# Editing a nanobody against a plasmid stabilization system protein

The target is a plasmid stabilization system protein, or possibly one domain of it. Its binding site spans strand, helix and loop, with greasy and charged side chains close together. The binder is a 120-residue nanobody. Nothing here has been made or tested: all structures and binding outcomes are computed.

Target sequence: MVTVAYHPHFEKTIRKISDARVREHVKQQIIKVIENPSTGKPMRYCRKQTREVYIPPFRLSYWYDKRQDTIVFLALYHKDEQ

Starting nanobody: QVQLQESGGGSVQAGGSLRLSCVASGSTFSALTMDWYRQAPGKQRELVAGISSTGSTKYGDFVKGRFTISRDNAKNTVYLQMDSLKPEDTAVYYCAALLVPFRSEDDYYWGHGTQVTVSS

Here is the predicted structure of the unmutated complex.
């Protein structure tokens, strides 16, 4: 049974999404990550076991510690904003 | 998708008890807030009870200690024990699930409902 937590920044971003289709896509990706935490690509520039999945046009980043079986959802961001 | 299936509804006389169950699909159950709502004909849907992913509970004011919500994460199941039932408890009872970062009722996954009828 995986332990799931959400960074406050991620929660704030989710609350600002008004488009129902985008909200549903984000929900489906959160579910997919919870069911298979290794699905996201590891991030080379991160030290904390960070992974990322693509939800066009957004990126969803999360931390996964396999040893603790723990996920922390970190951010949802638009690639062009970086 | 989260899919929810309620069971345990039926008809009882006032003062009786029922136990509702709701089974959630998939391995995400431990990350869900699970709620029971009810709706009687001509009335707005109202919260009966909720239980967070960490086990914290809440109850609608009308419950007054008569109902108990619980969850069993190993069985992907949430329960509603309903005791001291009254005719005004007659309604369709809905299981609802919310993935924590979403906070709107529009973000809930809903079951199909189970009828509870309490005769005087």
């Amino acid at each position: 049974m995986v332990t799931v937590a959400y960074h406050p920044h991620f929660e704030k971003t989710i609350r600002k999404i008004s488009d129902a289709r985008v909200r549903e896509h984000v929900k489906q990706q959160i579910i997919k990550v919870i069911e298979n935490p290794s699905t996201g690509k590891p991030m080379r520039y991160c030290r904390k076991q960070t992974r990322e999945v693509y939800i066009p046009p957004f990126r969803l980043s999360y931390w996964y510690d396999k040893r603790q079986d723990t996920i922390v959802f970190l951010a949802l961001y638009h690639k062009d904003e970086q | 998708q989260v899919q929810l299936q309620e069971s345990g509804g039926g008809s009882v006389q006032a003062g009786g008890s029922l136990r509702l169950s709701c089974v959630a699909s998939g391995s995400t159950f431990s990350a869900l807030t699970m709620d029971w709502y009810r709706q009687a004909p001509g009335k707005q849907r109202e919260l009966v009870a909720g239980i967070s992913s960490t086990g914290s509970t809440k109850y609608g004011d009308f419950v007054k200690g008569r109902f108990t919500i619980s969850r069993d994460n190993a069985k992907n199941t949430v329960y509603l024990q309903m005791d001291s039932l009254k005719p005004e408890d007659t309604a369709v009872y809905y299981c609802a699930a919310l993935l924590v970062p979403f906070r709107s009722e529009d973000d809930y996954y809903w079951g199909h409902g189970t009828q509870v009828t309490v005769s005087s």

Numbering runs sequentially along each chain, not by an antibody scheme. The site includes the target's M1 and V2 in a loop, V4 and Y6 on a strand, and helical residues between F10 and E35. At the start, the binder's CDR1 loop lies against the target's M1, V4, I31 and I34, while CDR3 covers Y6 and much of the helical surface. Each step edits the current lead, the best design so far, and is compared with it.

## T28V and L99F

Do T28V and L99F raise affinity? Yes, the predicted gain is large, and this becomes the current lead.

In CDR1, valine keeps threonine's packing on the target's I31 and I34 without the polar hydroxyl. In CDR3, L99 touches the target's I30, while the larger phenylalanine also reaches K27 and I31. The binder's D106 gains a salt bridge to the target's R23. Better coverage of a greasy patch probably helps, though neither edit is tested alone.

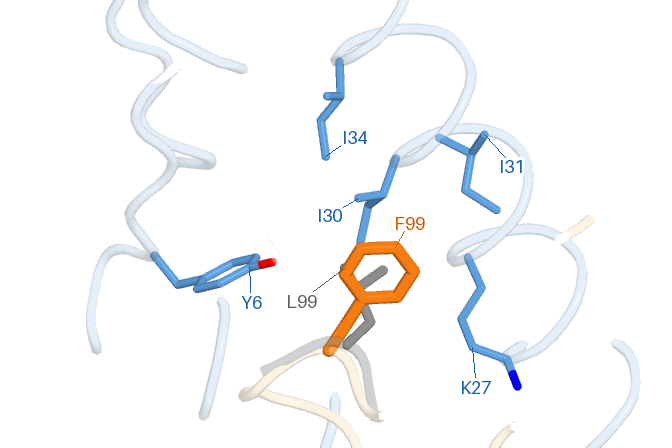
L99F near the target's K27, I30 and I31, with the old side chain gray, the new one orange and target residues blue. Dashes in these pictures mark polar contacts in a single prediction; the discussion ignores those that don't recur across predictions.

## S27G and D107K

Is the S27G, D107K variant likely to gain or lose affinity? Likely to lose a great deal, and no reliable binding pose emerges.

The binder's S27 only grazes the target, but D107 forms salt bridges with the target's R23 and K27. Lysine would put a positive charge beside both, a plausible cause of the loss.

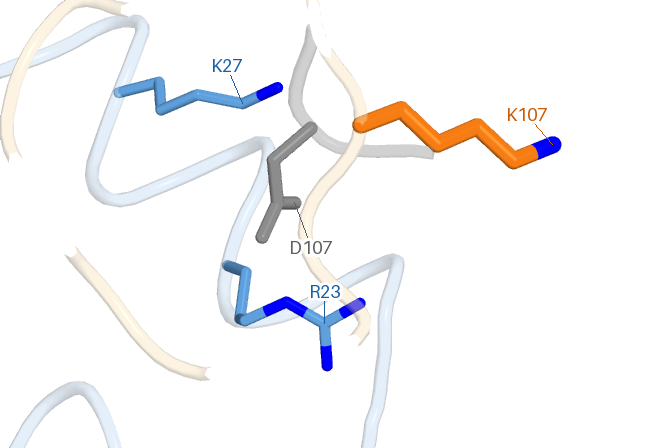
D107K laid onto the earlier design's pose, beside the target's R23 and K27.

## S27Y and V100R

S27Y with V100R: keep or toss? Toss, as predicted binding is much worse.

Tyrosine at 27 merely brushes the target's E35. Arginine at 100 trades valine's packing on the target's Y6 for a salt bridge with E11, while the binder's F99 loses I30 and D106 loses R23. The new charge pair apparently cannot make up for these losses.

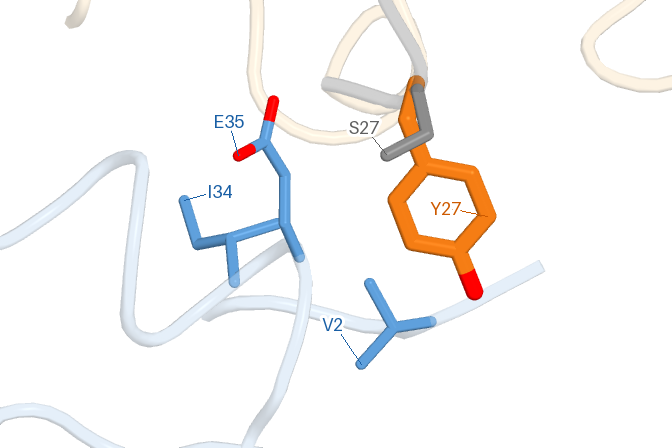
S27Y near the target's V2, I34 and E35.

## S104N

Should we worry that S104N might wreck binding? No, it is predicted to enhance it, giving a new lead.

This CDR3 serine hardly reaches the target's R23, whereas the longer asparagine packs against it. The binder's R103 also leaves the target's R15, possibly easing repulsion, although S30 loses a hydrogen bond to the target's V2 backbone.

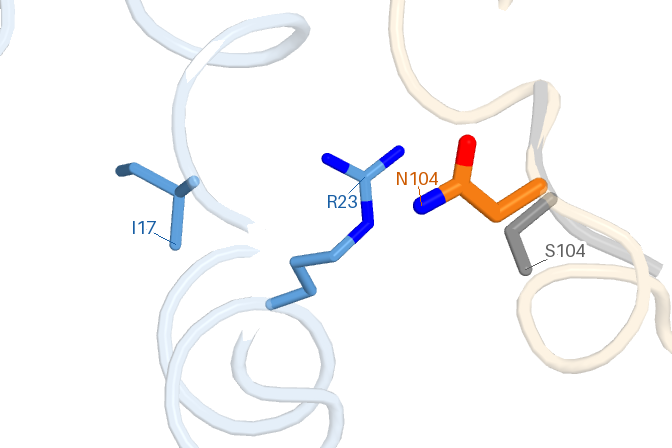
S104N beside the target's I17 and R23.

## S53N, L98I, V100P and R103Q

Do S53N, L98I, V100P and R103Q improve affinity? Yes, computed affinity improves, and all four carry forward.

In CDR2, N53 hydrogen-bonds to the target's V4 backbone, where serine had no steady contact. P100 keeps valine's packing on Y6, and the backbones of both P100 and P101 now hydrogen-bond to the target's R15. Neutral Q103 packs on R15 too, replacing an arginine that only skimmed R23. Neither residue at 98 makes steady contact.

The binder's S30 and A31 also gain hydrogen bonds to V2 and Y6. Proline may stiffen the loop helpfully, but the credit belongs to the group.

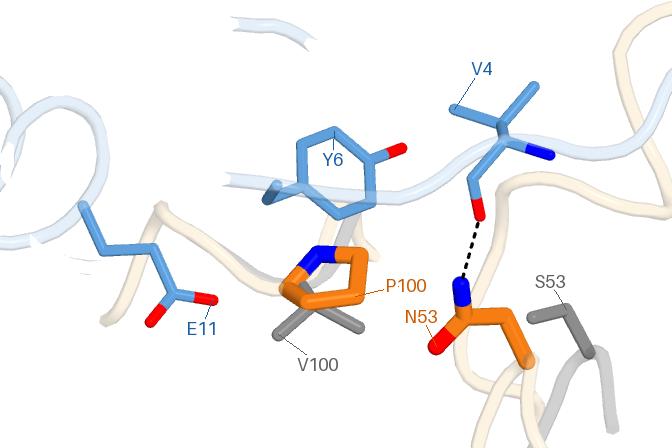
V100P and S53N with the target's V4, Y6 and E11.

## F99L, P100Y, F102E and N104T

Should F99L, P100Y, F102E and N104T gain or lose affinity? They are expected to lose a lot.

L99 retains the ring's packing partners, but Y100 drops the hydrogen bond to R15 and T104 lets go of R23. F102 nestles among the target's I14, R23, V26, K27 and I30. Glutamate abandons that pocket, pairing with R15 close to the like-charged E11. Emptying the pocket is a likely contributor.

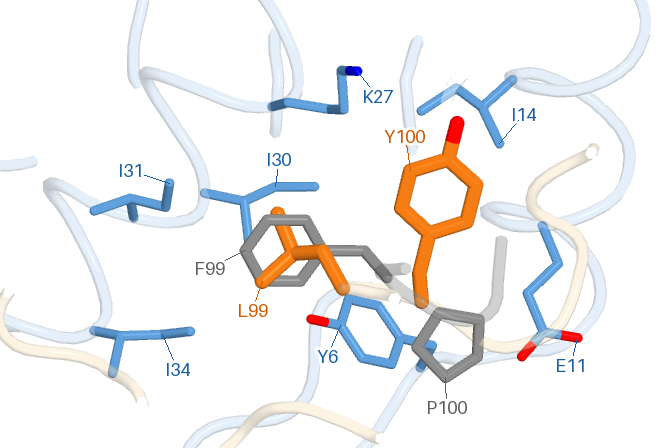
F99L and P100Y with the target's Y6, I14, K27, I30 and I31.

## N53E and P100Q

Are N53E and P100Q worth keeping? No, modelled binding worsens.

E53 loses the hydrogen bond to the target's V4, perhaps because glutamate cannot donate one as asparagine does. Q100 still packs on Y6 but exchanges the backbone bond to R15 for a hydrogen bond to E11.

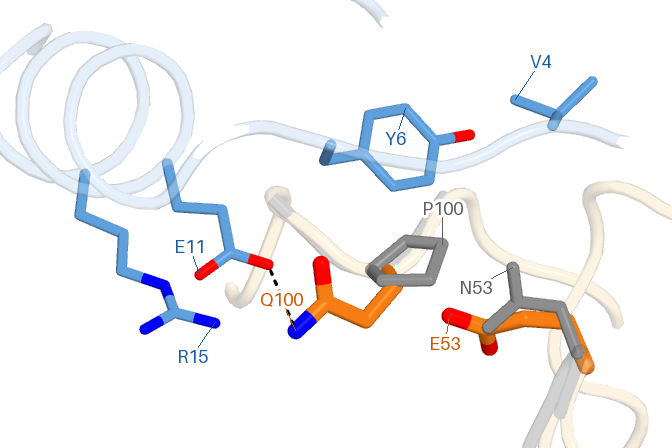
P100Q and N53E with the target's V4, Y6, E11 and R15.

## F99Q

Could F99Q damage binding? Yes, it is predicted to do so severely, leaving no trustworthy pose.

The binder's F99 rests on the target's K27, I30 and I31. A polar amide is a poor partner for isoleucines, and this lone edit suggests the position needs a hydrophobic side chain.

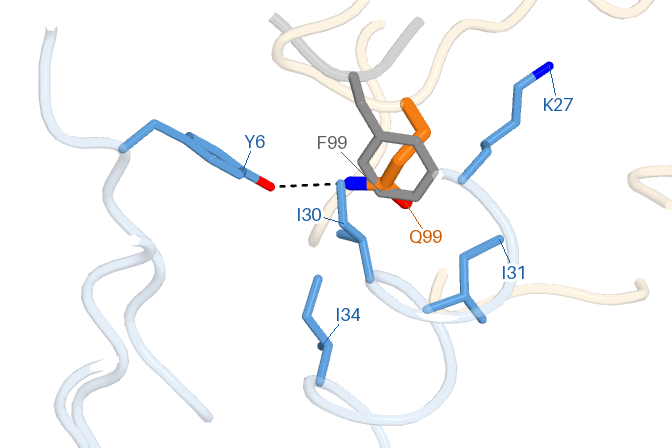
F99Q near the target's K27, I30 and I31.

## F99I, P100Y, P101Q and D107Q

Do F99I, P100Y, P101Q and D107Q add affinity? No, predicted affinity plunges, and the binder's placement becomes uncertain.

The edits remove the ring over the target's I30, both prolines by Y6 and a charge facing R23. Their effects cannot be separated.

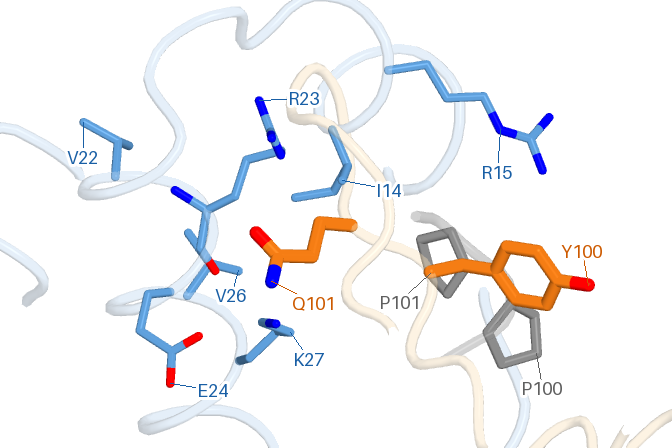
P101Q and P100Y laid onto the earlier design's pose, with the target's I14, R15, R23 and K27.

## N104D

Is N104D likely to gain or lose affinity? Probably neither: predicted affinity holds, and the lead keeps asparagine.

The similarly shaped aspartate still packs on the target's R23, turning a hydrogen bond into a salt bridge. The binder's D107 also pairs with K27. With D106 and D107 already at R23, more negative charge may add little.

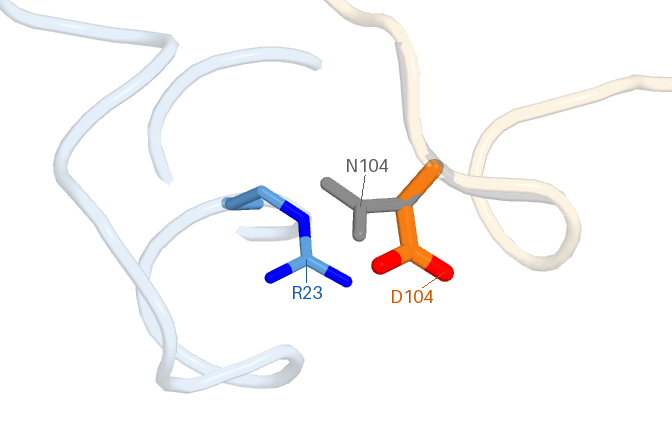
N104D beside the target's R23.

## V28W, A31F, P100V and Y109G

V28W, A31F, P100V and Y109G: keep or toss? Toss, since computed binding is far weaker, with no dependable pose.

Big rings replace small CDR1 side chains that fit against the target's I31, I34 and V4, so crowding is plausible. The variant also gives up P100 and the side chain of Y109, which leans on the target's K27.

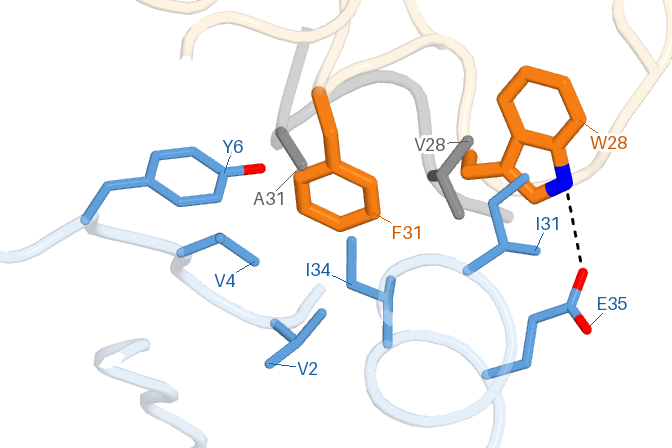
A31F and V28W with the target's V4, Y6, I31 and I34.

## V28N, F102Y, N104D and D107N

Are V28N, F102Y, N104D and D107N cause for concern? Yes, predicted binding collapses, and no convincing pose is found.

N104D is tolerated alone, which points toward the others. N28 and Y102 bring polar groups to greasy surfaces, and N107 cannot form a salt bridge with the target's R23.

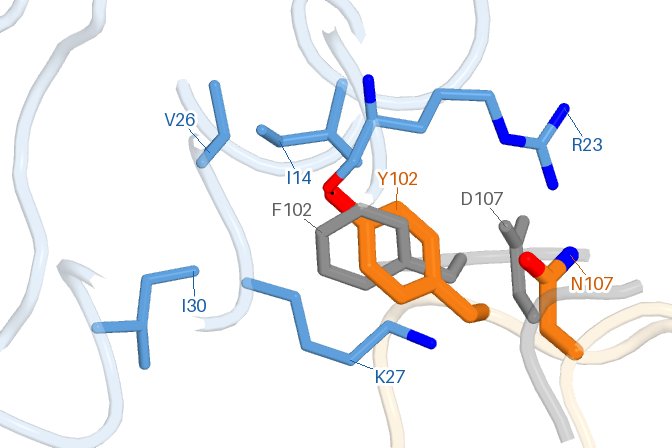
F102Y and D107N with the target's I14, R23, V26, K27 and I30.

## Y109W

Does Y109W boost affinity? No, modelled affinity is about the same, so tyrosine stays.

Tryptophan keeps this CDR3 position's packing on the target's K27 and extends to I31. Either ring seems adequate, and the contacts don't explain why the extra reach earns nothing.

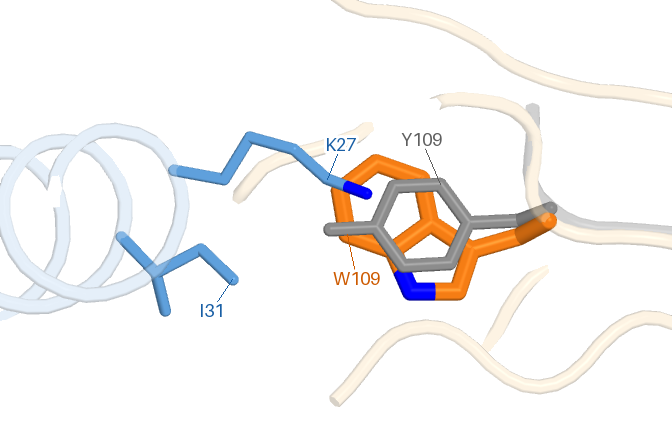
Y109W near the target's K27 and I31.

## P101L

Will P101L gain or lose affinity? It is predicted to lose heavily.

The binder's P101 sits among the target's Y6, F10, E11 and I14. Leucine keeps the hydrophobic partners but loses E11 and the backbone bond to R15. Farther away, the binder's A31 and N53 lose their hydrogen bonds to the target's strand. Proline's compact, rigid shape probably seats the wider interface.

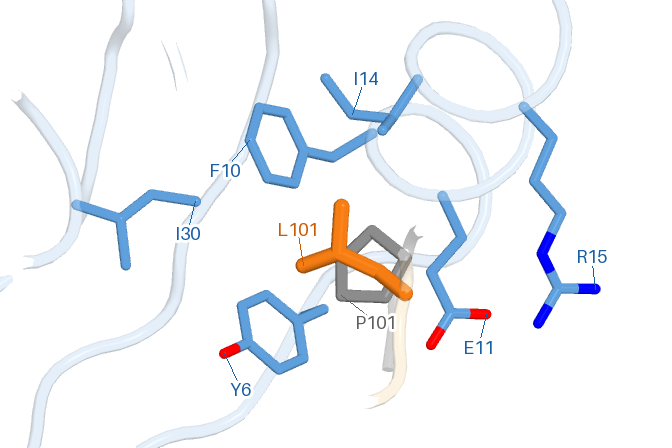
P101L among the target's Y6, F10, E11, I14 and R15.

## V28H, A31L, F102W and D106S

Should we keep V28H, A31L, F102W and D106S? No, expected binding falls sharply.

H28 gains a hydrogen bond to the target's E35 but leaves I34, and L31 shifts from V4 and Y6 to I34. W102 loses K27 and I30, while S106 gives up the R23 salt bridge. Hydrogen bonds to V2 and V4 vanish too, suggesting that added bulk displaces the binder.

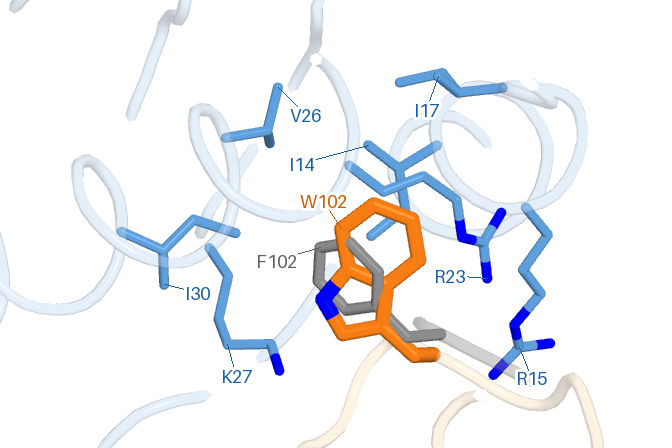
F102W with the target's I14, R23, V26, K27 and I30.

## F99M, P100Q, P101Y and F102A

Might F99M, P100Q, P101Y and F102A hurt binding? Yes, the predicted loss is large, and the pose is unresolved.

These edits rewrite the CDR3 stretch covering the target's Y6, I14 and I30. Tyrosine may crowd the proline's niche at 101, while alanine is presumably too small for the pocket at 102.

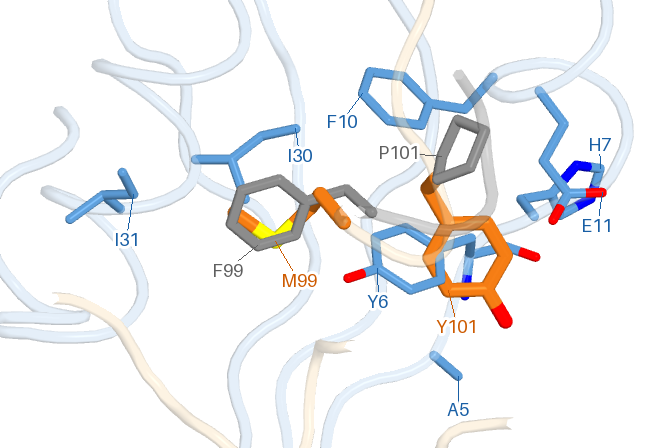
P101Y and F99M laid onto the earlier design's pose, with the target's Y6, F10, I30 and I31.

## S27T, D106E, D107G and Y109S

Do S27T, D106E, D107G and Y109S strengthen binding? No, computed affinity drops steeply.

T27 stays peripheral, and E106 preserves the salt bridge to the target's R23. However, G107 and S109 lose their predecessors' hold on R23 and K27, and the binder's prolines lose their bonds to R15. Stripping this edge of CDR3 probably loosens the loop's fit.

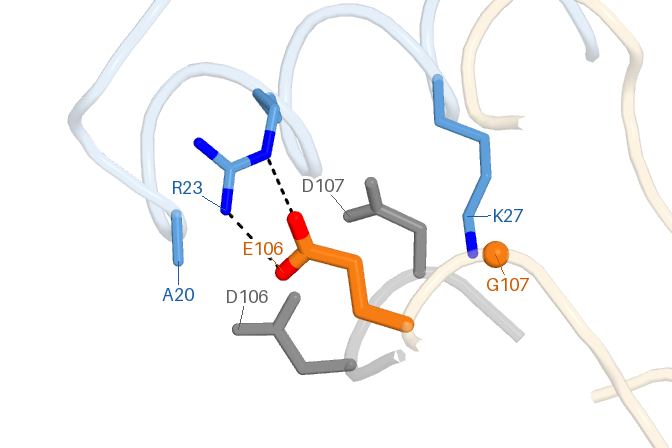
D106E and D107G near the target's A20, R23 and K27.

## What this target wants

The best design carries T28V, S53N, L98I, L99F, V100P, R103Q and S104N. It is predicted to bind far better than the start, with a confidently modelled interface.

Final nanobody: QVQLQESGGGSVQAGGSLRLSCVASGSVFSALTMDWYRQAPGKQRELVAGISNTGSTKYGDFVKGRFTISRDNAKNTVYLQMDSLKPEDTAVYYCAAIFPPFQNEDDYYWGHGTQVTVSS

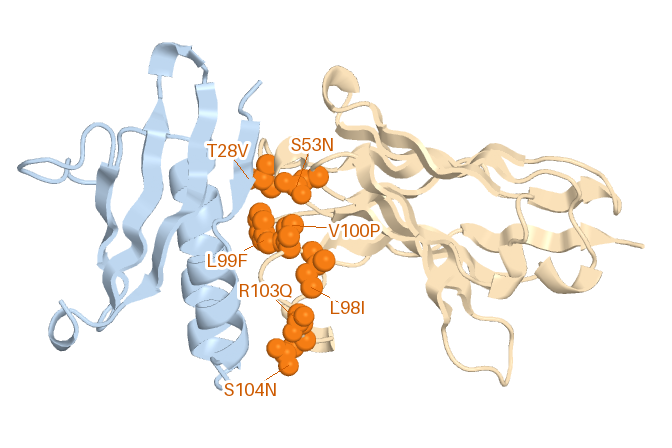
The final complex, with the target pale blue, the binder pale orange and side chains that differ from the start as orange spheres.

The predictions favor a CDR3 core of F99, P100, P101 and F102: phenylalanines on the greasy surface around the target's I30, and prolines packing on Y6 while their backbones meet R15. The single-edit evidence is strongest at 99 and 101.

Around the target's R23 and K27, they favor acidic residues at binder positions 106 and 107, asparagine or aspartate at 104, and tyrosine or tryptophan at 109. Elsewhere, the favored design has small hydrophobic residues at 28 and 31, N53 bonding to the target's strand, and neutral Q103 beside R15.

Avoid a polar residue at 99 and replacing P101. Combined edits also argue, less directly, against bulk in CDR1, changing F102, removing the negative charge at 107, and trading packing for a new salt bridge.